Scientist: How does a small helical binder grip a site where exposed aromatic rings lie among polar side chains that water already satisfies? The target is the CBM3 domain of endoglucanase F from Acetivibrio thermocellus.

Target sequence: TPGEEFYVEAAVNAAGPGFVNIKASIINKSGWPARGSDKLSAKYFVDISEAVAKGITLDQITVQSTTNGGAKVSQLLPWDPDNHIYYVNIDFTGINIFPGGINEYKRDVYFTITAPYGEGNWDNTNDFSFQGLEQGFTSKKTEYIPLYDGNVRVWGKVPD

Starting minibinder: SFEELKKEIEEELKELLKEAKGMSDKEAARELIKFMRESLKKWKEEGKSVDEFAQFMVLLIMKHADADILDFAFAVYNYFMKYGVN

In silico complex, binder last:
Amino acid sequence: TPGEEFYVEAAVNAAGPGFVNIKASIINKSGWPARGSDKLSAKYFVDISEAVAKGITLDQITVQSTTNGGAKVSQLLPWDPDNHIYYVNIDFTGINIFPGGINEYKRDVYFTITAPYGEGNWDNTNDFSFQGLEQGFTSKKTEYIPLYDGNVRVWGKVPD
Amino acid sequence: SFEELKKEIEEELKELLKEAKGMSDKEAARELIKFMRESLKKWKEEGKSVDEFAQFMVLLIMKHADADILDFAFAVYNYFMKYGVN
Repeated sequence: TPGEEFYVEAAVNAAGPGFVNIKASIINKSGWPARGSDKLSAKYFVDISEAVAKGITLDQITVQSTTNGGAKVSQLLPWDPDNHIYYVNIDFTGINIFPGGINEYKRDVYFTITAPYGEGNWDNTNDFSFQGLEQGFTSKKTEYIPLYDGNVRVWGKVPD
Repeated sequence: SFEELKKEIEEELKELLKEAKGMSDKEAARELIKFMRESLKKWKEEGKSVDEFAQFMVLLIMKHADADILDFAFAVYNYFMKYGVN
């Protein structure tokens, strides 16, 4: 829609065997008409097949977010558990994100996903949302971290 | 002990991140790299892997770096992990 743009930018701040730290930016640059939303959320998808094969349970995989822009950042939630697909939910419900203002059009969220340390316990390269991200500080627009306004997906893709 | 080392590294990093806000970027980067190199040396002396150190450092940076220096801290971390671990 002309003048309306909700999207996500992200970067990998750090990654290794057993962890990843993601910077995600939830951006509302809608215009004509410009509109706020207090129901925005994003999903970061992972494939935990390797962890499952090693006998690692969900409660041994933790998500931590100290700098969260006011979001509630979840532990891993099921998307397609038969195929071992889970997601971190980044939920700004109750926080209005406006297309105007110096610091009000976006929210930055940092989070770390950590599995028990061990060879083969975690593989970032098969994660849907890890696709196309660069390690570094320059966030880039990504379709692999979808953004929702309430229950309506307004940006991005979900895994099959 | 290894648990004592982890606590020492955490406290030193916490203070260094606070001090770094008053330094030039060049000075802060130099001090952070020195800290990580010295810390990694002690970490290896405890028989622990570089990958486990990387995980611990990321968690500490996430925990203790204020929002205004978080990107800088990760930049220095990434530089260290690419060029400074040996």

Colleague: Every structure and binding effect here is a computed estimate, presumably reasonable, but not a measurement. Each mutant is built on, and compared with, the best design so far, the incumbent.

Scientist: In binder helix 4, Asp71 forms a salt bridge with target Lys23 and a hydrogen bond to Tyr110. Binder Asn78 hydrogen-bonds to target Gln135 and the Asn13 backbone. What does D71Y/N78T do?

Colleague: It brings a large predicted loss, with no reliable binding pose. Disrupted polar pairings are a likely cause, though the two changes can't be separated.

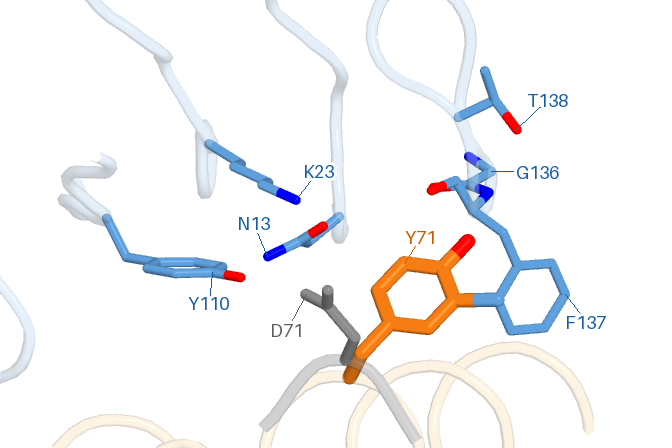
D71Y near target Lys23 and Tyr110, with the old side chain gray, the new one orange and target residues blue. Each close-up shows one of several predicted models, with close polar atoms joined by dashes; some don't hold up in repeat predictions, and the text doesn't count them.

Scientist: What about L70T? That helix 4 leucine rests against target Thr67 and Tyr110.

Colleague: It is predicted to bind worse, and its placement is uncertain. Threonine is probably too short and polar to cover that patch.

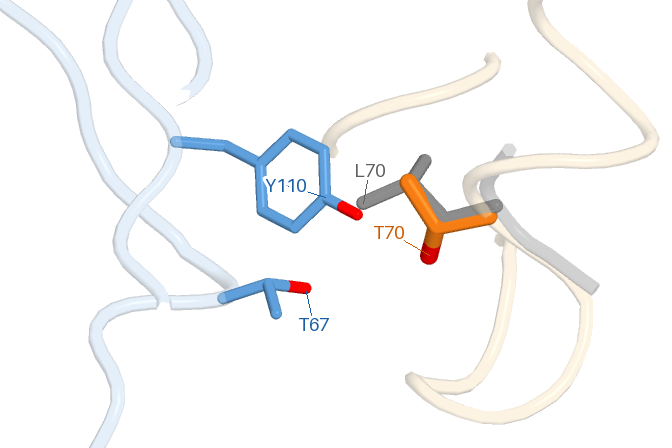
L70T beside target Thr67 and Tyr110.

Scientist: A75M/N78M replaces an alanine touching target Phe137, along with the hydrogen-bonding asparagine.

Colleague: That scores below the incumbent. No dependable pose emerges, but two long side chains may crowd this end of the interface.

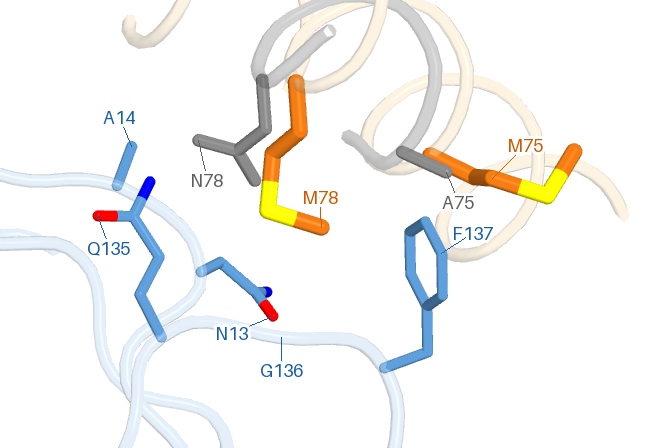
A75M/N78M near target Asn13, Gln135 and Phe137.

Scientist: And D71L alone, at the partner of target Lys23 and Tyr110?

Colleague: It is expected to be a much weaker binder, without a settled pose. Leucine is similar in size to aspartate, which suggests that the charge and hydrogen bonding matter.

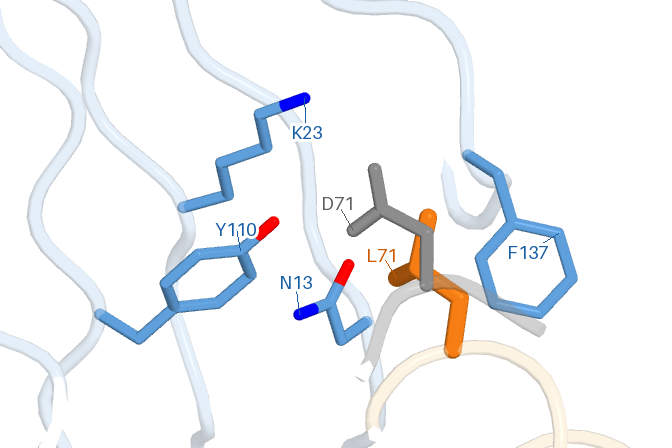
D71L with target Lys23, Tyr110 and Phe137.

Scientist: On binder helix 3, Gln55 lies against target Phe19 and Thr114. How does Q55W fare?

Colleague: It is predicted to diminish binding sharply. The binder can't be placed reliably; perhaps the rigid indole doesn't fit where glutamine does.

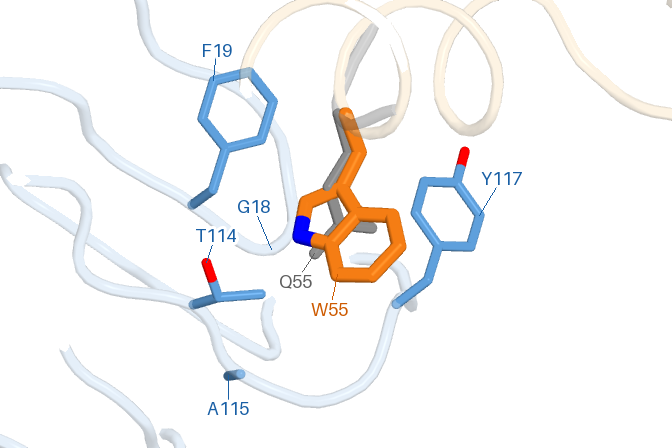
Q55W near target Phe19, Thr114 and Tyr117.

Scientist: Q55Y/D71L replaces both that glutamine and the salt-bridging aspartate.

Colleague: The result is a predicted loss, again with uncertain geometry. It is milder than for D71L alone, and there are no trustworthy contacts to explain why.

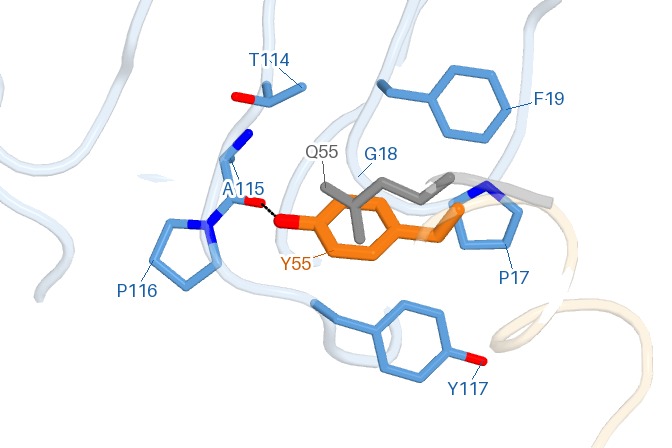
Q55Y near target Phe19, Thr114 and Tyr117.

Scientist: What of A29R, in helix 2, where the alanine has no consistent target contact?

Colleague: Predicted binding is about the same, so the incumbent stays. Arginine finds no steady partner either, presumably being too far away, although contacts elsewhere with target Thr114, Tyr117 and Phe137 drop out.

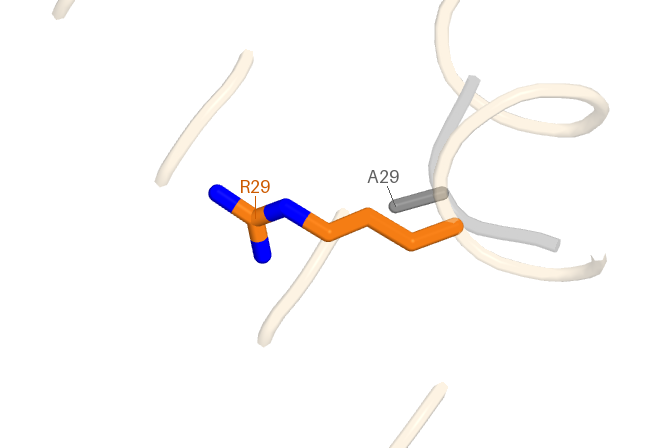
A29R, with no target residue close enough to draw.

Scientist: D51G/M62D alters helix 3 twice. Binder Asp51 touches target Pro17 and Tyr117, while binder Met62 lies across target Ser65, Thr66, Thr67 and Tyr110.

Colleague: This is a large predicted gain, and the mutant becomes the incumbent. Binder Asp62 hydrogen-bonds to target Asn21, Thr66 and Thr112, makes further bonds with Thr66 involving backbone atoms, and touches Gln64. Binder Gly51 only grazes target Tyr117. Binder Leu59 gains a backbone hydrogen bond to target Gln64 and contact with Thr114, while binder Phe74 leaves target Phe137. A carboxylate plausibly suits this cluster of hydroxyl and amide donors, but neither change is isolated, so the credit belongs to the pair.

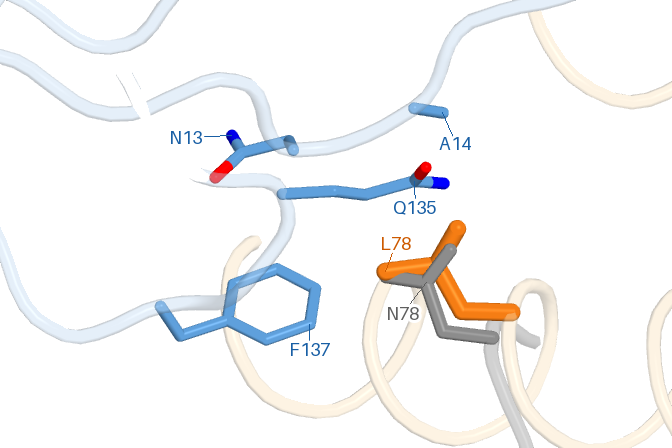
N78L near target Asn13, Ala14 and Gln135.

Scientist: I skipped a mutant that comes just before that pair, so it is made from the starting design. N78L replaces the asparagine bonded to target Asn13 and Gln135.

Colleague: It scores far below the starting design and has no reliable pose. Leucine's side chain can't form either hydrogen bond, a likely reason. So D51G/M62D goes forward with the binder's Asn78 intact.

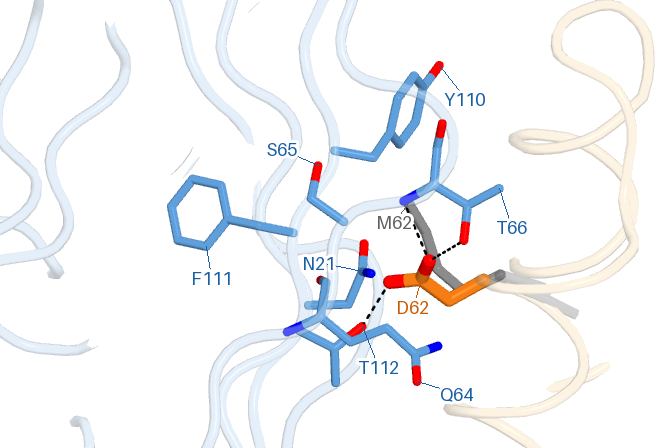
M62D among target Asn21, Gln64, Thr66 and Thr112.

Scientist: On that new incumbent, what does N78S do to the same asparagine site?

Colleague: It is predicted to bind slightly better and is kept. Serine bonds to target Gln135 but no longer to the Asn13 backbone, so contacts alone don't explain the gain. A small polar group may suit this spot; threonine appears only alongside D71Y and can't be judged separately.

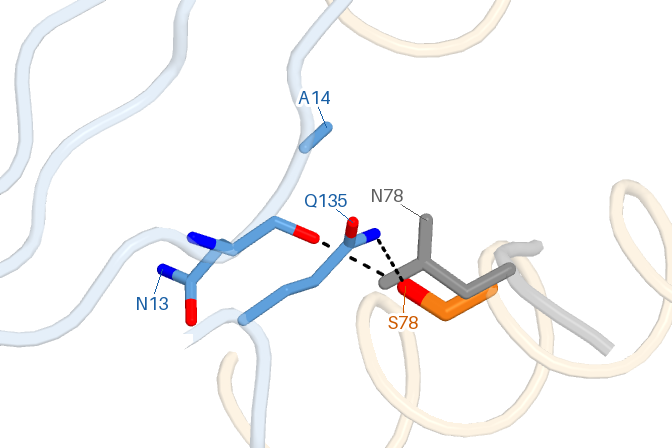
N78S with target Asn13, Ala14 and Gln135.

Scientist: K63S shortens a helix 3 lysine that just brushes target Gln64 and Thr66.

Colleague: It scores level with the incumbent and isn't adopted. Binder Ser63 and Asp62 both gain hydrogen bonds to target Gln64, but the aspartate loses its bond to target Asn21. These and small packing shifts may cancel.

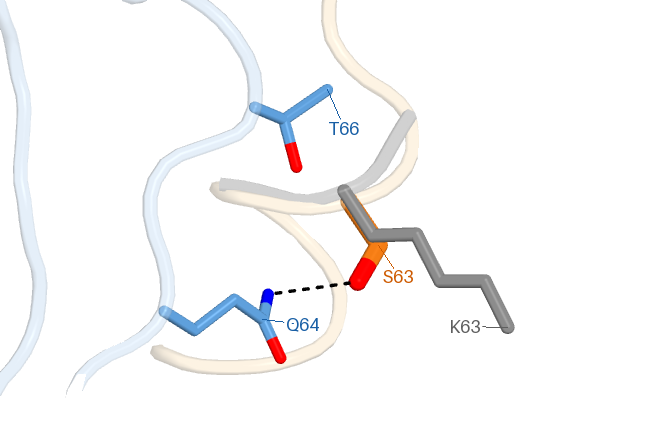
K63S beside target Gln64 and Thr66.

Scientist: Binder Phe74, in helix 4, sits against target Asn13 and Asn21. What happens with F74W?

Colleague: It is predicted to boost binding slightly and is carried forward. Tryptophan keeps both contacts and adds target Ala14 and Tyr110. The broader ring probably outweighs the accompanying losses: binder Leu59 stops packing against target Gln64 and Thr112, and binder Asp62 releases target Asn21.

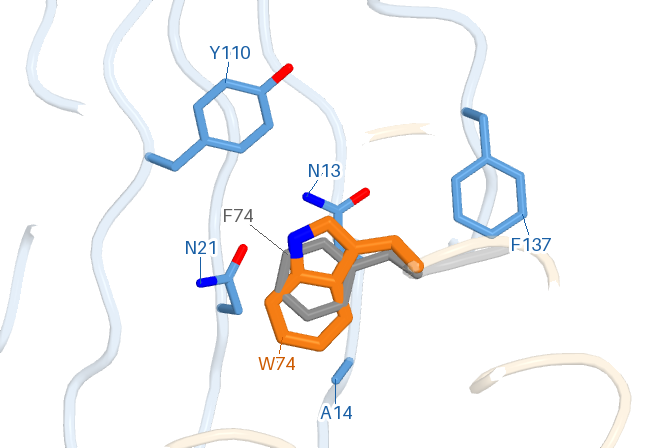
F74W with target Asn13, Ala14, Asn21 and Tyr110.

Scientist: A67T/W74I replaces that tryptophan and a binder loop alanine that skims target Thr67.

Colleague: The mutant is expected to be a far weaker binder. The new threonine still makes only glancing contact, and the isoleucine reaches just target Asn13. Binder Asp62 also loses some contacts, while binder Ser49 gains target Tyr117. Lost aromatic coverage is a plausible cause, though the loop change could contribute.

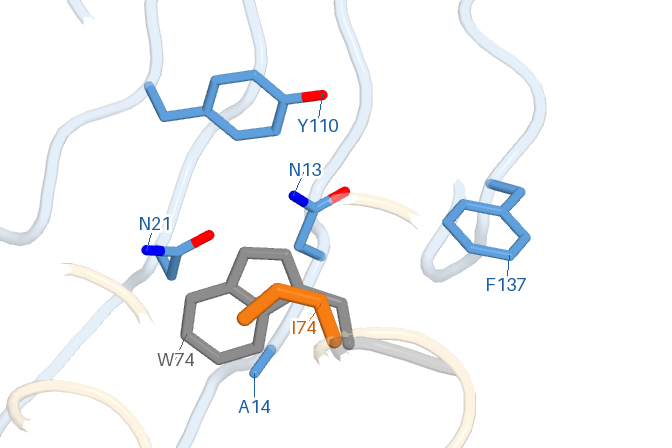
W74I with target Asn13, Ala14, Asn21 and Tyr110.

Scientist: And K63A, at the lysine bordering target Gln64 and Thr66?

Colleague: The prediction is essentially unchanged, so lysine stays. Alanine brushes the same residues, and binder Ala75 loses contact with target Phe137. With serine also neutral, this side chain seems to contribute little.

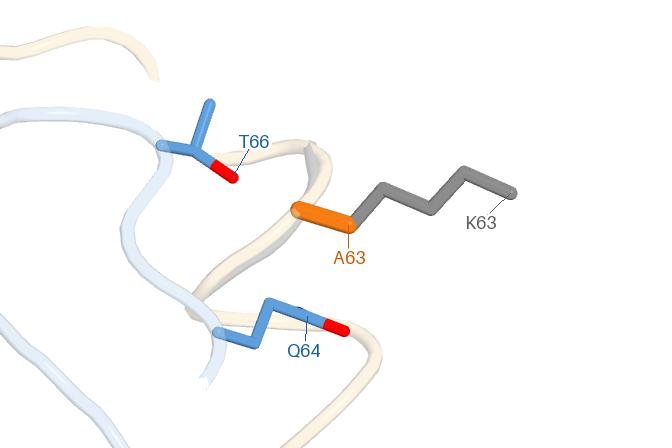
K63A beside target Gln64 and Thr66.

Scientist: Binder Glu52, in helix 3, leans on target Tyr117, and binder Trp74 covers the patch around target Asn13. What about E52W/W74P?

Colleague: A large predicted loss follows, with no credible pose. Proline removes the aromatic ring and may distort helix 4, but the share due to E52W is unknown.

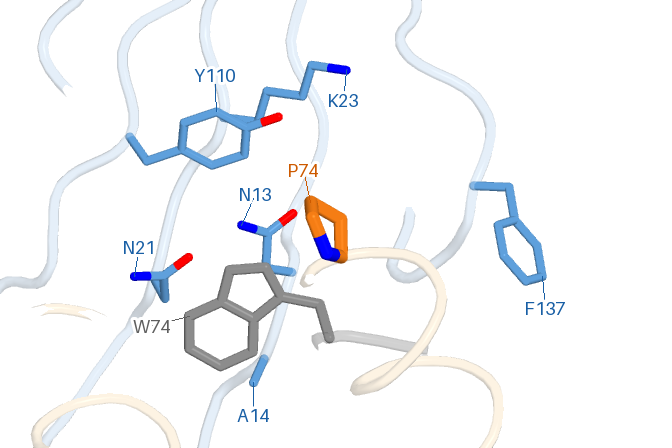
W74P near target Asn13, Asn21 and Tyr110.

Scientist: In the incumbent, Gln55 touches target Phe19 and hydrogen-bonds to the target backbone at Gly18 and Ala115. How does Q55I compare?

Colleague: It is predicted to bind worse. Isoleucine contacts target Gly18, Phe19, Thr114 and Tyr117 but can't make those bonds, and binder Asp62 loses its bond to target Thr112. The added contacts, here and elsewhere, apparently don't compensate.

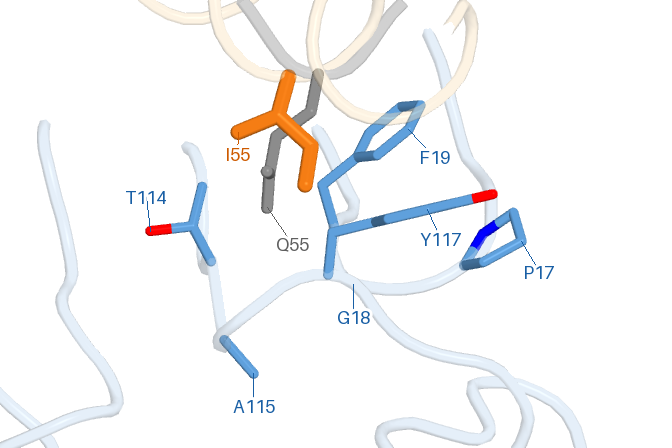
Q55I among target Gly18, Phe19, Thr114 and Tyr117.

Scientist: G51R puts a side chain on the helix 3 glycine, which scarcely reaches target Phe19 and Tyr117.

Colleague: That scores far below the incumbent. Arginine lies against target Pro17 and Tyr117, as the original aspartate does, and binder Ser49 bonds to that tyrosine, while binder Trp74 loses target Tyr110. A sizeable side chain here may prevent the rest of the binder from seating well.

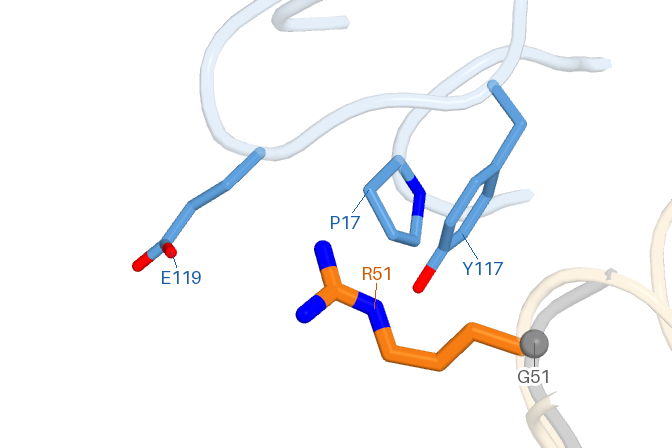
G51R near target Pro17, Tyr117 and Glu119.

Scientist: What about Q55E/D71L, changing the glutamine bonded to the target backbone and the aspartate paired with target Lys23?

Colleague: It is predicted to diminish binding greatly, leaving the pose uncertain. D71L alone gives a large predicted loss in the starting design and could suffice here, so glutamate's own effect is unresolved.

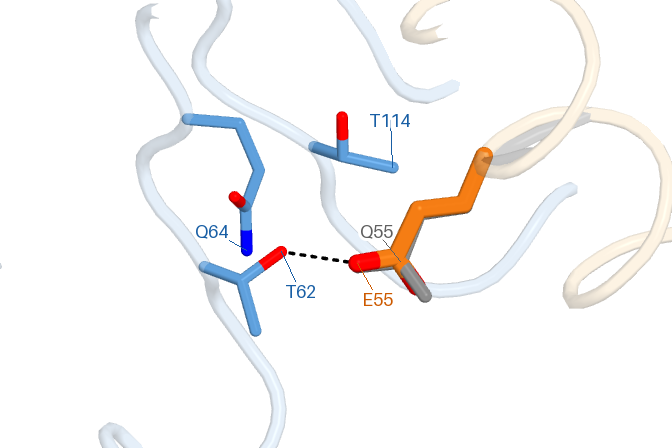
Q55E near target Thr62, Gln64 and Thr114, with the old binder laid onto the new pose.

Scientist: Which design comes out best overall?

Colleague: The one carrying D51G/M62D/F74W/N78S. It is predicted to bind far better than the start, with a confidently modelled interface.

Final sequence: SFEELKKEIEEELKELLKEAKGMSDKEAARELIKFMRESLKKWKEEGKSVGEFAQFMVLLIDKHADADILDFAWAVYSYFMKYGVN

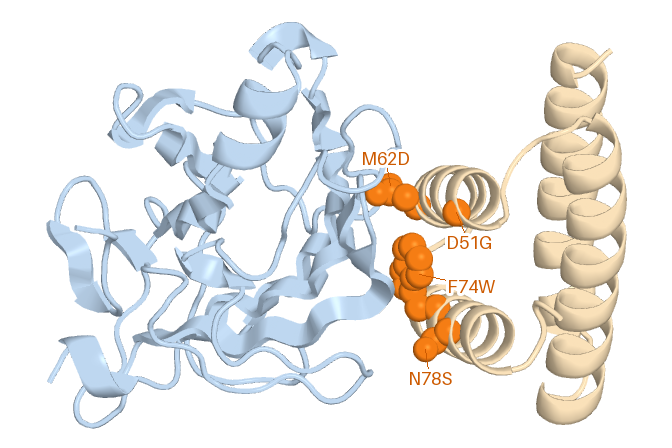
The final complex, with the target pale blue, the binder pale orange and side chains that differ from the start as orange spheres.

Scientist: So what does this target want from a binder?

Colleague: The predictions favor matched polar groups with packing around them. On binder helix 3, that means Gln55 bonding to the target backbone and Asp62 facing target Thr66 and Thr112, together with glycine at binder position 51. Binder Ala54 and Val58 cover target Phe19, and binder Leu59 meets target Thr114.

On helix 4, they favor Asp71 opposite target Lys23, leucine at 70 against target Tyr110, a broad aromatic at 74 and a small polar residue at 78, although serine's hydrogen bond doesn't persist in the final model. Binder positions 29 and 63 tolerate the changes tried. The predictions argue against hydrophobic replacements at 55, 71 and 78, bulk at 51, and giving up the ring at 74.